# Mutating a minibinder against bacterial 7,8-dihydroneopterin aldolase

The target was bacterial 7,8-dihydroneopterin aldolase.

Target sequence: MDTRDDIGHIRLSGITAIGHHGVLDSEKQNGQPFVVDVDLSVPLETRSDQLSDTVNYAVLAQGVVEEIQGEPVDLIETLAGRIADRCLAAAGTTPSVGQAVEVTVHKPHAPVGVTLSDVAIVIRRNRTCQ

Starting binder: MFLWFMYFDEDGKRKFARIEAESLEELKEKARAFVRENPDAKLLLSSKNAREIKGRPTRRLNGNFTPEEARAYIESL

Backbone model:
């Protein structure tokens, strides 16, 4: 009997760093804050009490910061996709049933030419066994 | 030249501010005023810090400074 029957959610909220993603020269030069939320769905091992049997959420958060601070991309959709892939990779190299990630990337200072409080994109990515 | 700060308002909501100046003297003065008014402010990025670490233009080095570290950095400008 597989002891990883439980599908759990590991949620990281408000991961914040300055990134230089964007199509505009001002975004590339000045940077802007990015705030990232992650909801990672994975089978959870709740009985072994072993770090090696679960996702290390500190490593997960550090990886998200690295993507925000990494090589600039033009679209936050691209950034969100990279973050999603990074999070799924942190969950393990072997696909499991029920692995998925939801990534929200916020640009609270996006220079969009109208008054608004936030621009965000949400991506949901399922890890496929194929 | 500029600094990006993160701070919290009276309702606990996360806020961001970009402090910009044309000279180091002006930047330092503005930054001192900002952190005096916002003692919880963290420094997320300094445009000077990226150049000072040795002109690595392909990776802009972000400071993730605590409020105490941010004030020390400002005094070092």
């Amino acid at each position: 009997m597989d002891t990883r029957d439980d599908i759990g959610h590991i949620r990281l909220s408000g991961i914040t760093a300055i990134g230089h993603h964007g199509v505009l020269d001002s975004e590339k030069q000045n940077g802007q804050p990015f705030v990232v939320d992650v909801d990672l769905s994975v089978p959870l091992e709740t009985r072994s009490d072993q770090l090696s049997d679960t996702v290390n959420y500190a490593v997960l958060a550090q990886g998200v910061v690295e993507e925000i601070q990494g090589e600039p991309v033009d679209l936050i959709e691209t950034l969100a996709g990279r973050i999603a892939d990074r999070c799924l990779a942190a969950a393990g190299t072997t696909p499991s049933v029920g692995q998925a990630v939801e990534v929200t990337v916020h640009k609270p200072h996006a220079p969009v030419g109208v008054t608004l409080s936030d621009v965000a994109i949400v991506i949901r990515r399922n890890r496929t066994c194929q | 030249m500029f600094l990006w700060f993160m701070y919290f308002d009276e309702d606990g909501k996360r806020k961001f501010a970009r402090i910009e100046a044309e000279s180091l003297e002006e930047l330092k003065e503005k930054a001192r005023a900002f952190v005096r008014e916002n003692p919880d402010a963290k420094l997320l990025l300094s445009s000077k810090n990226a150049r000072e670490i040795k002109g690595r233009p392909t990776r802009r080095l972000n400071g993730n400074f605590t409020p105490e570290e941010a004030r020390a950095y400002i005094e070092s400008l």

Every structure and outcome here was computed, and none rests on a binding experiment.

## Step 1: F2Y + M6V + F16Y

This variant was inferior by the score to the starting design, the first incumbent. On the binder's first strand, Phe2 had rested against target Asn30 and Met6 against Thr16. On its second, Phe16 had touched Thr16, Pro33, Val35, Pro108 and His109. The variant could not be placed reliably, so the added hydroxyls and the shorter valine were all suspects.

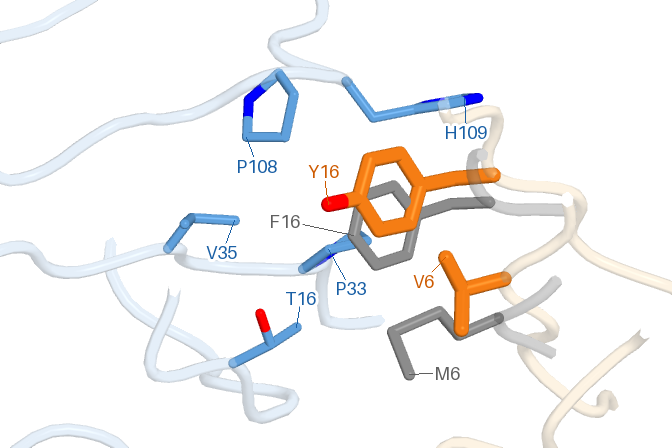
F16Y and M6V near target Thr16, Pro33 and His109, with old side chains gray, new ones orange and target residues blue. The close-ups each come from a single predicted structure, whose polar contacts are dashed; the text counts only contacts that most of the models share.

## Step 2: F2Y + R14H + F16I

These mutations were predicted to be highly damaging, and no trustworthy complex emerged. Binder Arg14, on the second strand, had only grazed target Gly14, Thr16 and Val35. Isoleucine branches close to the backbone and may have fitted poorly in place of Phe16, though its effect was not isolated.

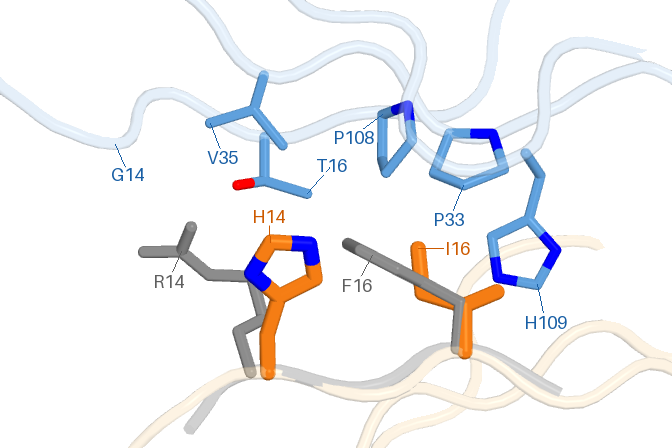
F16I and R14H laid onto the earlier pose, near target Gly14, Thr16, Pro33 and Val35.

## Step 3: W4S + M6S + L45F

The incumbent was superior by the score to this variant. Binder Trp4, on the first strand, had covered target Ile18, Gly31, Gln32, Pro33 and His109 and hydrogen-bonded to the Asn30 backbone, while loop residue Leu45 met Ile18. The variant's position was uncertain, plausibly because two serines offered so little nonpolar surface.

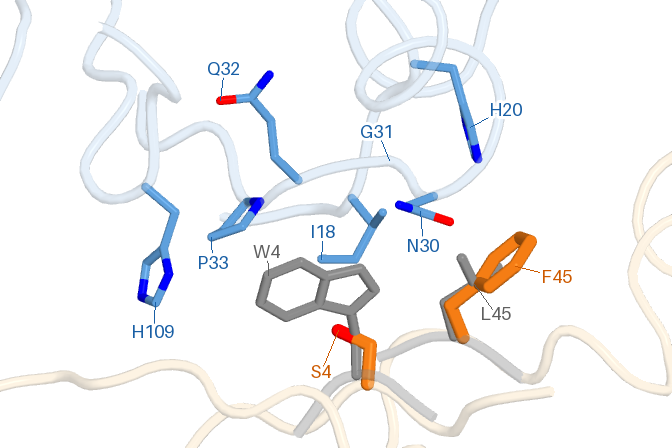
W4S and L45F laid onto the earlier pose, near target Ile18, Asn30, Pro33 and His109.

## Step 4: R14F + L44I + N62S

A strongly deleterious effect was predicted, with no dependable binding mode. Binder Leu44, on the third strand, had leaned on target Ile18, whereas Arg14 and loop residue Asn62 were marginal contacts. Reshaping position 44 or exposing a phenylalanine could have been responsible.

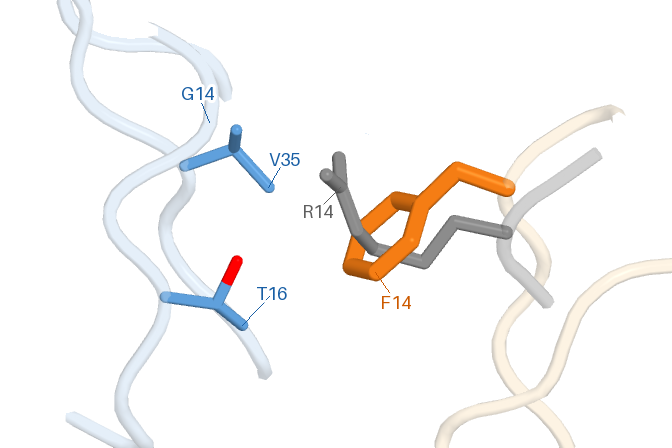
R14F near target Gly14, Thr16 and Val35.

## Step 5: W4G + R14S + N62W

This combination was far inferior by the score and could not be docked with confidence. Binder Asn62 had merely brushed target Gln69, so Trp4 seemed the greater loss. Glycine removes the whole indole ring and also tends to destabilize strands.

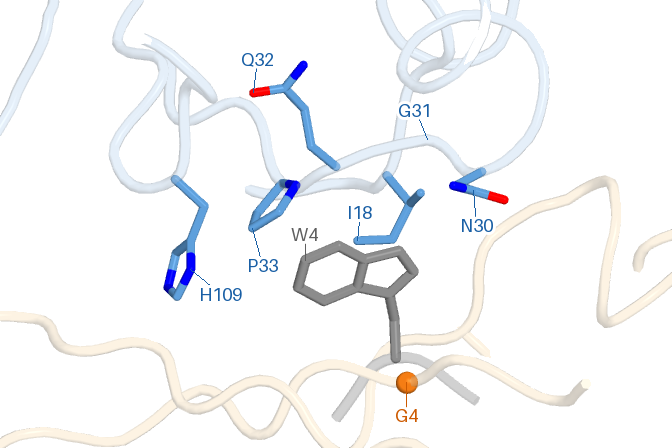
W4G near target Ile18, Asn30, Pro33 and His109.

## Step 6: F16L + L45V + S46D

These mutations were predicted to be highly advantageous, and the variant became the incumbent. In a binder loop, Ser46 had made no lasting contact, but Asp46 lay against target Ile18 and His20 and hydrogen-bonded to His20. A carboxylate suits an imidazole that can donate a hydrogen bond. Leu16 kept only Pro33 and His109, giving up a backbone hydrogen bond to the latter, and Val45 just skimmed Ile18 and Gln69.

The binder also moved. Its Leu44 gained target Thr16 and Pro33, and its Arg14 settled against Val35, while Trp4 lost Gly31, Gln32 and the bond to Asn30. The smaller side chains may have allowed a seating that Asp46 secured, but the credit belonged to all three mutations together.

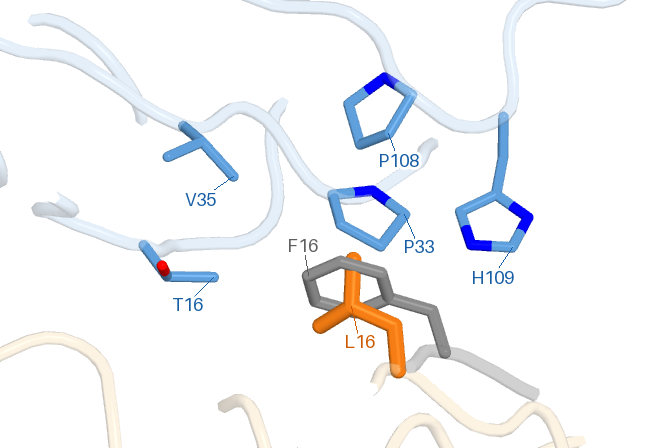
F16L near target Thr16, Pro33, Val35, Pro108 and His109.

## Step 7: K15R + K54S + T58V

The new variant was superior by the score and took over as incumbent, with the step 6 mutations retained. Binder positions 15 (second strand), 54 (second helix) and 58 (a loop) made no persistent target contact before or after. Binder Arg14 lost its contact with Val35. The contacts did not explain the gain, which may have arisen within the binder's fold.

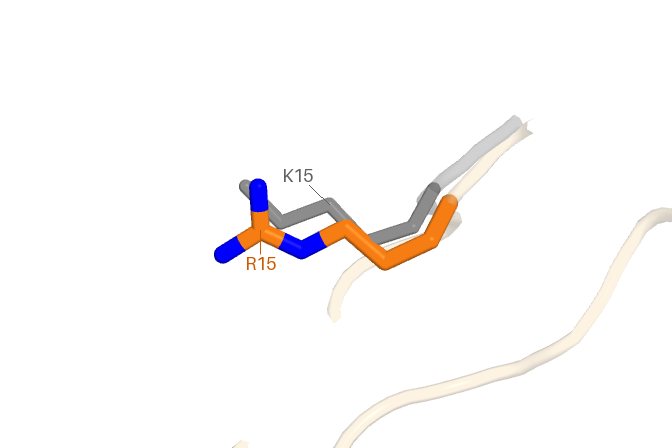
K15R, with no target residue close enough to be drawn.

## Step 8: M6K + D46E + N64D

The prediction was severely deleterious, and the complex was poorly defined. Binder Met6 and, faintly, Asn64 had touched target Thr16, so two new charges may have been unwelcome there. Glu46 kept the charge of aspartate, but its extra methylene could have misaligned the bond to His20.

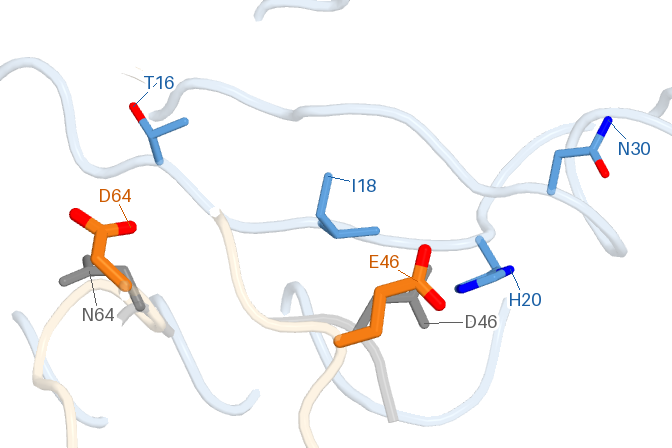
D46E and N64D near target Thr16, Ile18, His20 and Asn30.

## Step 9: L16N + L44I + L61Q

By the score, this variant was far inferior. Binder Asn16 still met target Pro33 and His109, but put a polar amide against the nonpolar proline ring. Ile44 kept Thr16 and Ile18 and traded Pro33 for Ala17. Hydrogen bonds appeared from the Gln61 backbone to target Gln62 and from Arg14 to Thr16, while one from binder Glu52 to Gln29 disappeared. The new bonds apparently could not offset the losses.

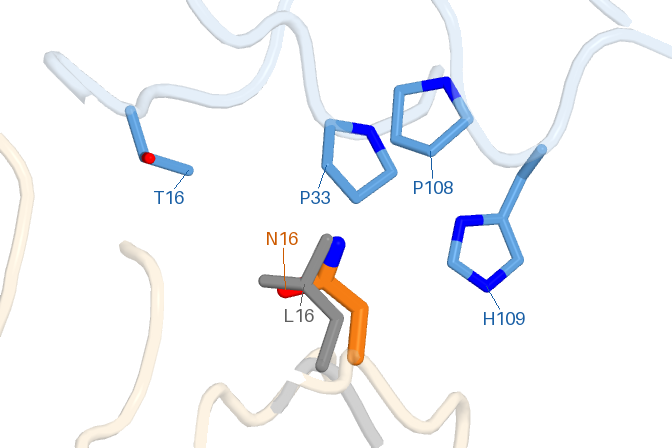
L16N near target Thr16, Pro33, Pro108 and His109.

## Step 10: F2S + V45H + G63Q

This set was predicted to be damaging. Binder Ser2 lost the contact that phenylalanine had made with target Asn30, and Gln63 lost glycine's faint contacts with Ala17, Val65 and Gln69. His45 stayed as peripheral as valine. Binder Asn64 gained a hydrogen bond to the Thr16 backbone, seemingly too little to compensate.

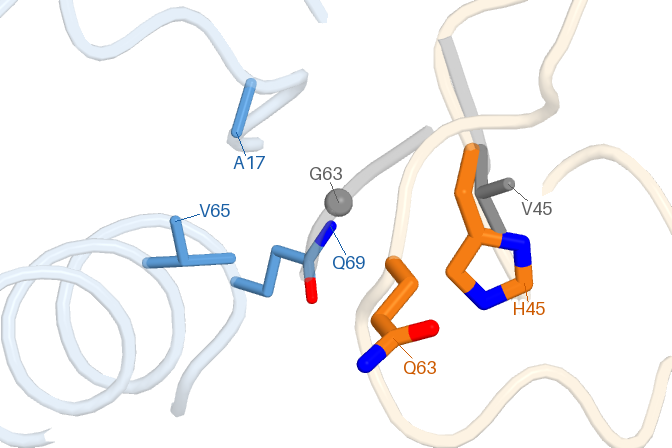
V45H and G63Q near target Ala17, Val65 and Gln69.

## Step 11: V45L + D46S + E52A

The incumbent was far superior by the score. The variant restored the starting residues at binder positions 45 and 46 and had no reliable placement. It removed the carboxylates that had bonded to target His20 and Gln29, suggesting that Leu16 could not sustain the improved fit unaided.

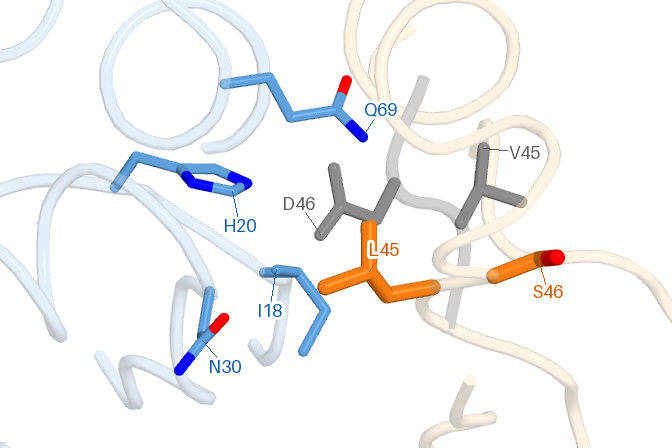
V45L and D46S laid onto the earlier pose, near target Ile18, His20, Asn30 and Gln69.

## Step 12: W4L + L61Y + G63V

These changes were predicted to be very deleterious and left the binding mode unresolved. Binder Trp4 had spanned target Ile18, Pro33 and His109, probably too wide a patch for leucine. Loop residues Leu61 and Gly63 had only skirted the target helix bearing Val65 and Gln69, where added bulk might also have interfered.

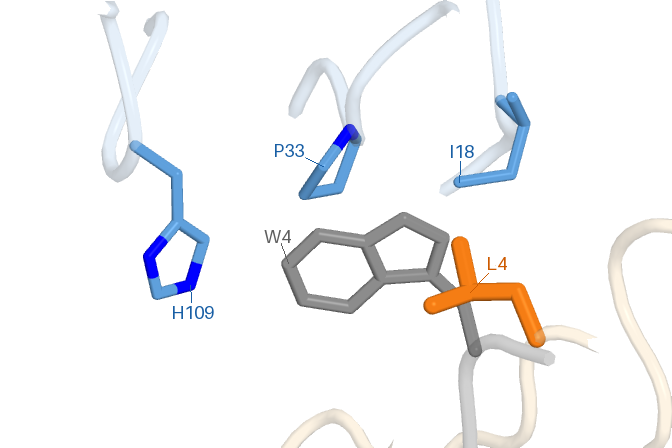
W4L near target Ile18, Pro33 and His109.

## Step 13: L44I + K48Q + N62L

Considerable damage was predicted. Binder Ile44 kept target Ile18 and gained Ala17 but lost Thr16 and Pro33. On the second helix, Lys48 had lain along His20 and Gln29; Gln48 kept His20 and hydrogen-bonded to the Gln29 backbone. Leu62 reached target Gln62. As in step 9, isoleucine missed Pro33, hinting that leucine's shape mattered beyond its hydrophobicity.

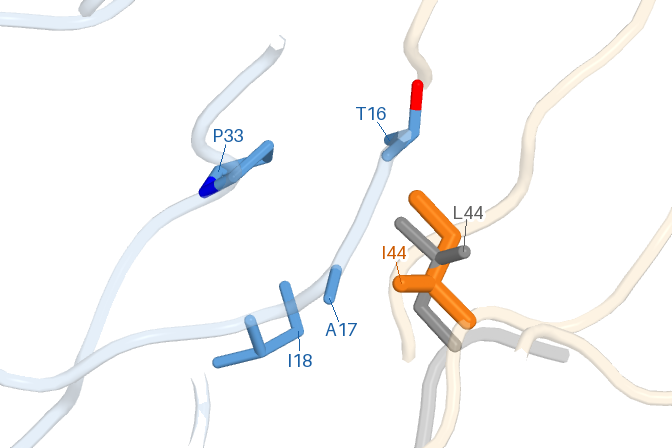
L44I near target Thr16, Ala17, Ile18 and Pro33.

## Step 14: L16V + D46N + E52G

This variant proved far inferior by the score, without a credible docked structure. Binder Val16 may have been too short for target Pro33 and His109. Asn46 removed the charge beside His20, and Gly52 removed the partner of Gln29 while possibly loosening the binder's helix.

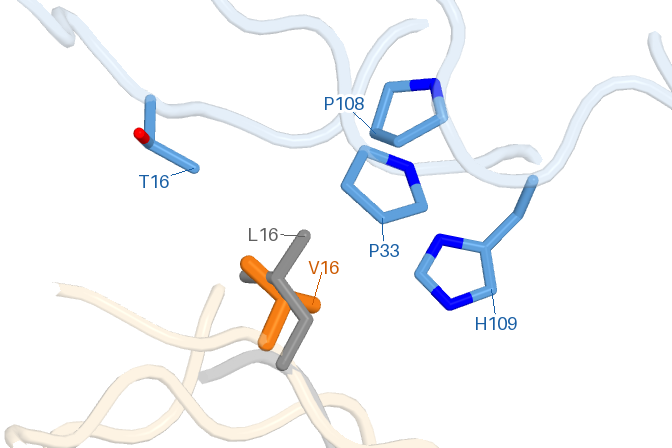
L16V near target Thr16, Pro33, Pro108 and His109.

## Step 15: K48E + S54R + L61E

The mutations were predicted to be strongly deleterious. None of the new residues held a target contact, so the binder lost the reach of Lys48 to His20 and Gln29. Binder Asp46 also stopped packing against His20, and Glu52 lost its bond to Gln29, although Ser47 gained Gln69. Repulsion from placing Glu48 between those two acidic residues was one possible cause.

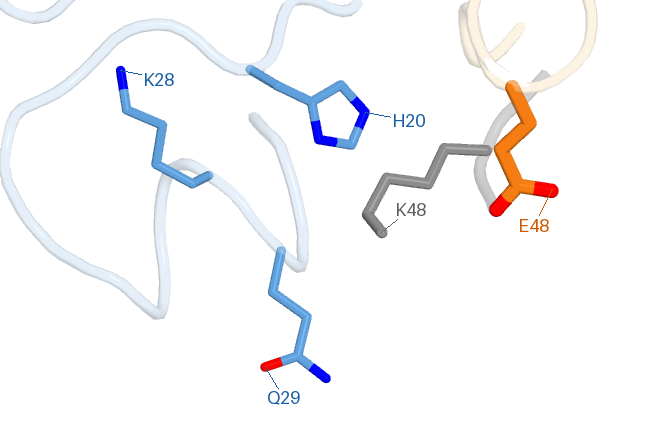
K48E near target His20, Lys28 and Gln29.

## Step 16: W4G + L44M + K48R

By the score, the result was much inferior, and its placement was unreliable. Binder Trp4 and Leu44 had shared target Ile18 and Pro33, so a glycine and a flexible methionine probably weakened that cluster. Arg48 preserved the positive charge, but could not be judged separately.

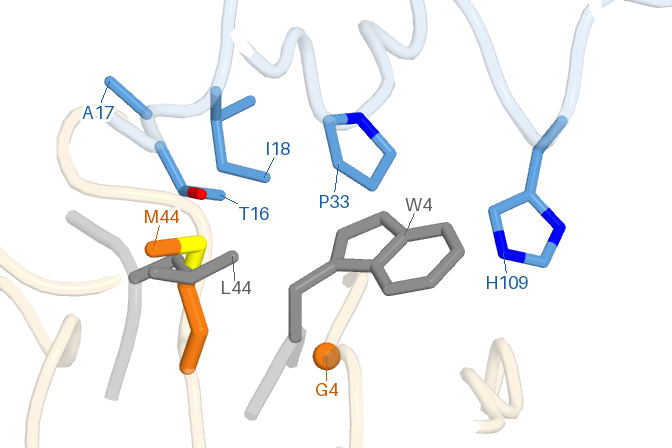
L44M and W4G near target Thr16, Ala17, Ile18, Pro33 and His109.

## Step 17: W4I + M6H + K48Q

This trio was predicted to be severely damaging and yielded no convincing complex. Isoleucine suits a strand but lacks the broad face of binder Trp4. His6 put a polar ring where methionine had met target Thr16, and Gln48 removed the charge near His20 and Gln29.

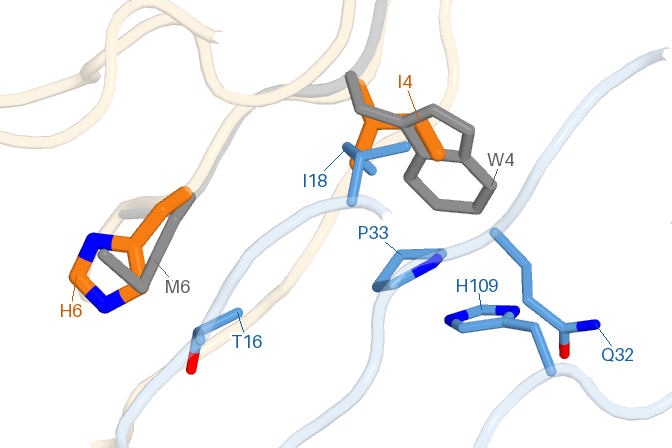
W4I and M6H laid onto the earlier pose, near target Thr16, Ile18, Pro33 and His109.

## Step 18: L16W + V45Y + E52Q

The variant was far inferior by the score. Binder Trp16 added target Val35, Pro108 and a backbone hydrogen bond to His109. Tyr45 lay against Ile18 and hydrogen-bonded to His20, while Gln52 lost Gln29. The binder slid: Trp4 regained its original contacts, Met6 left Thr16, and Leu44 left Thr16 and Pro33. The bulky rings seemed to push it back toward the starting arrangement, which their extra contacts did not redeem.

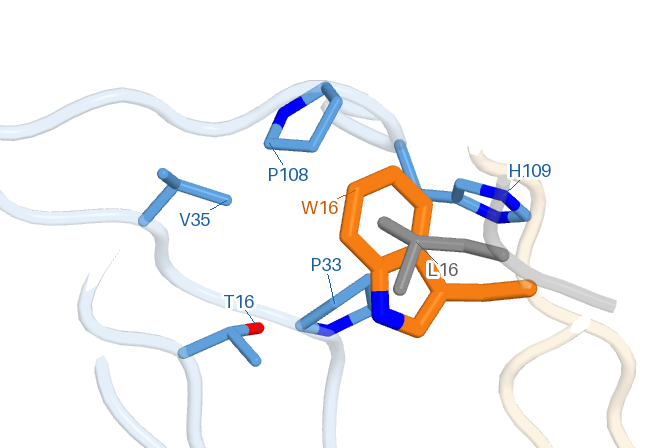
L16W near target Thr16, Pro33, Val35, Pro108 and His109.

## Step 19: W4R + L16F + E52L

A large deleterious effect was predicted, and the binder's position was uncertain. Its Arg4 brought a charge to the nonpolar patch at target Ile18 and Pro33, Phe16 restored the starting bulk, and Leu52 had no side-chain group to hydrogen-bond with Gln29. Any of these might have unsettled the interface.

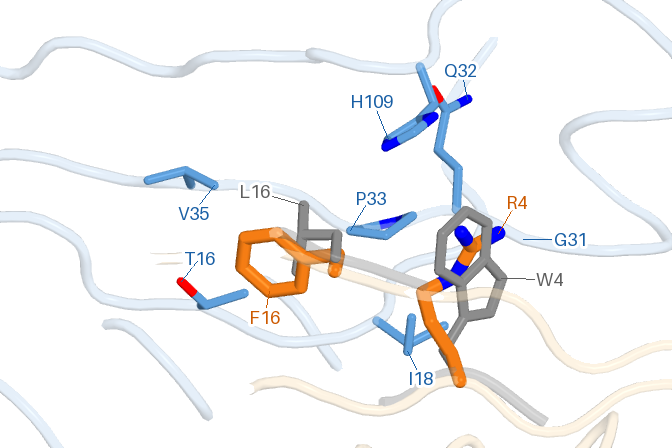
L16F and W4R laid onto the earlier pose, near target Ile18, Pro33, Val35 and His109.

## The resulting design

The best design came from step 7 and carried K15R + F16L + L45V + S46D + K54S + T58V. It was far superior to the start by the score, and its interface was predicted with confidence.

Final binder: MFLWFMYFDEDGKRRLARIEAESLEELKEKARAFVRENPDAKLLVDSKNAREISGRPVRRLNGNFTPEEARAYIESL

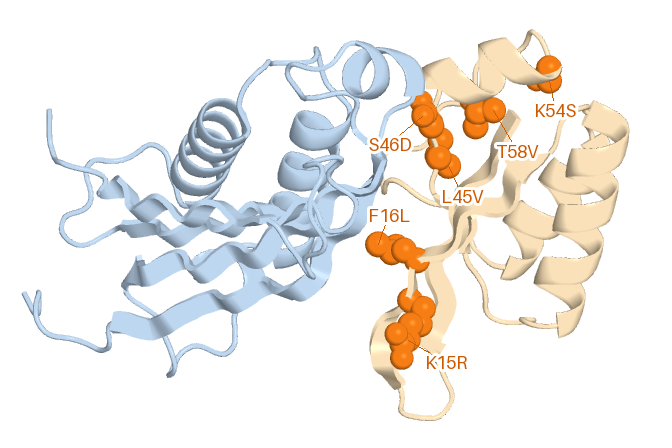
The final complex, with the target pale blue, the binder pale orange and side chains that differ from the start as orange spheres.

## What the target wants

The predictions favored a nonpolar center on target Thr16, Ile18, Pro33 and His109. The binder supplied a broad aromatic at Trp4, medium-sized aliphatic side chains at Leu16 and Leu44, and a flexible one at Met6, with Phe2 reaching Asn30 nearby. Beside this center they favored a short carboxylate at Asp46 for target His20, a long basic side chain at Lys48 along His20 and Gln29, and a hydrogen-bond acceptor at Glu52 for Gln29.

Because mutations always came in groups, the preference at each position remains an inference. The predictions argued against replacing Trp4, putting isoleucine at 44, placing large rings at both 16 and 45, adding polar groups to the center, or disturbing the charges at 46, 48 and 52. New hydrogen bonds did not rescue variants that gave up these contacts.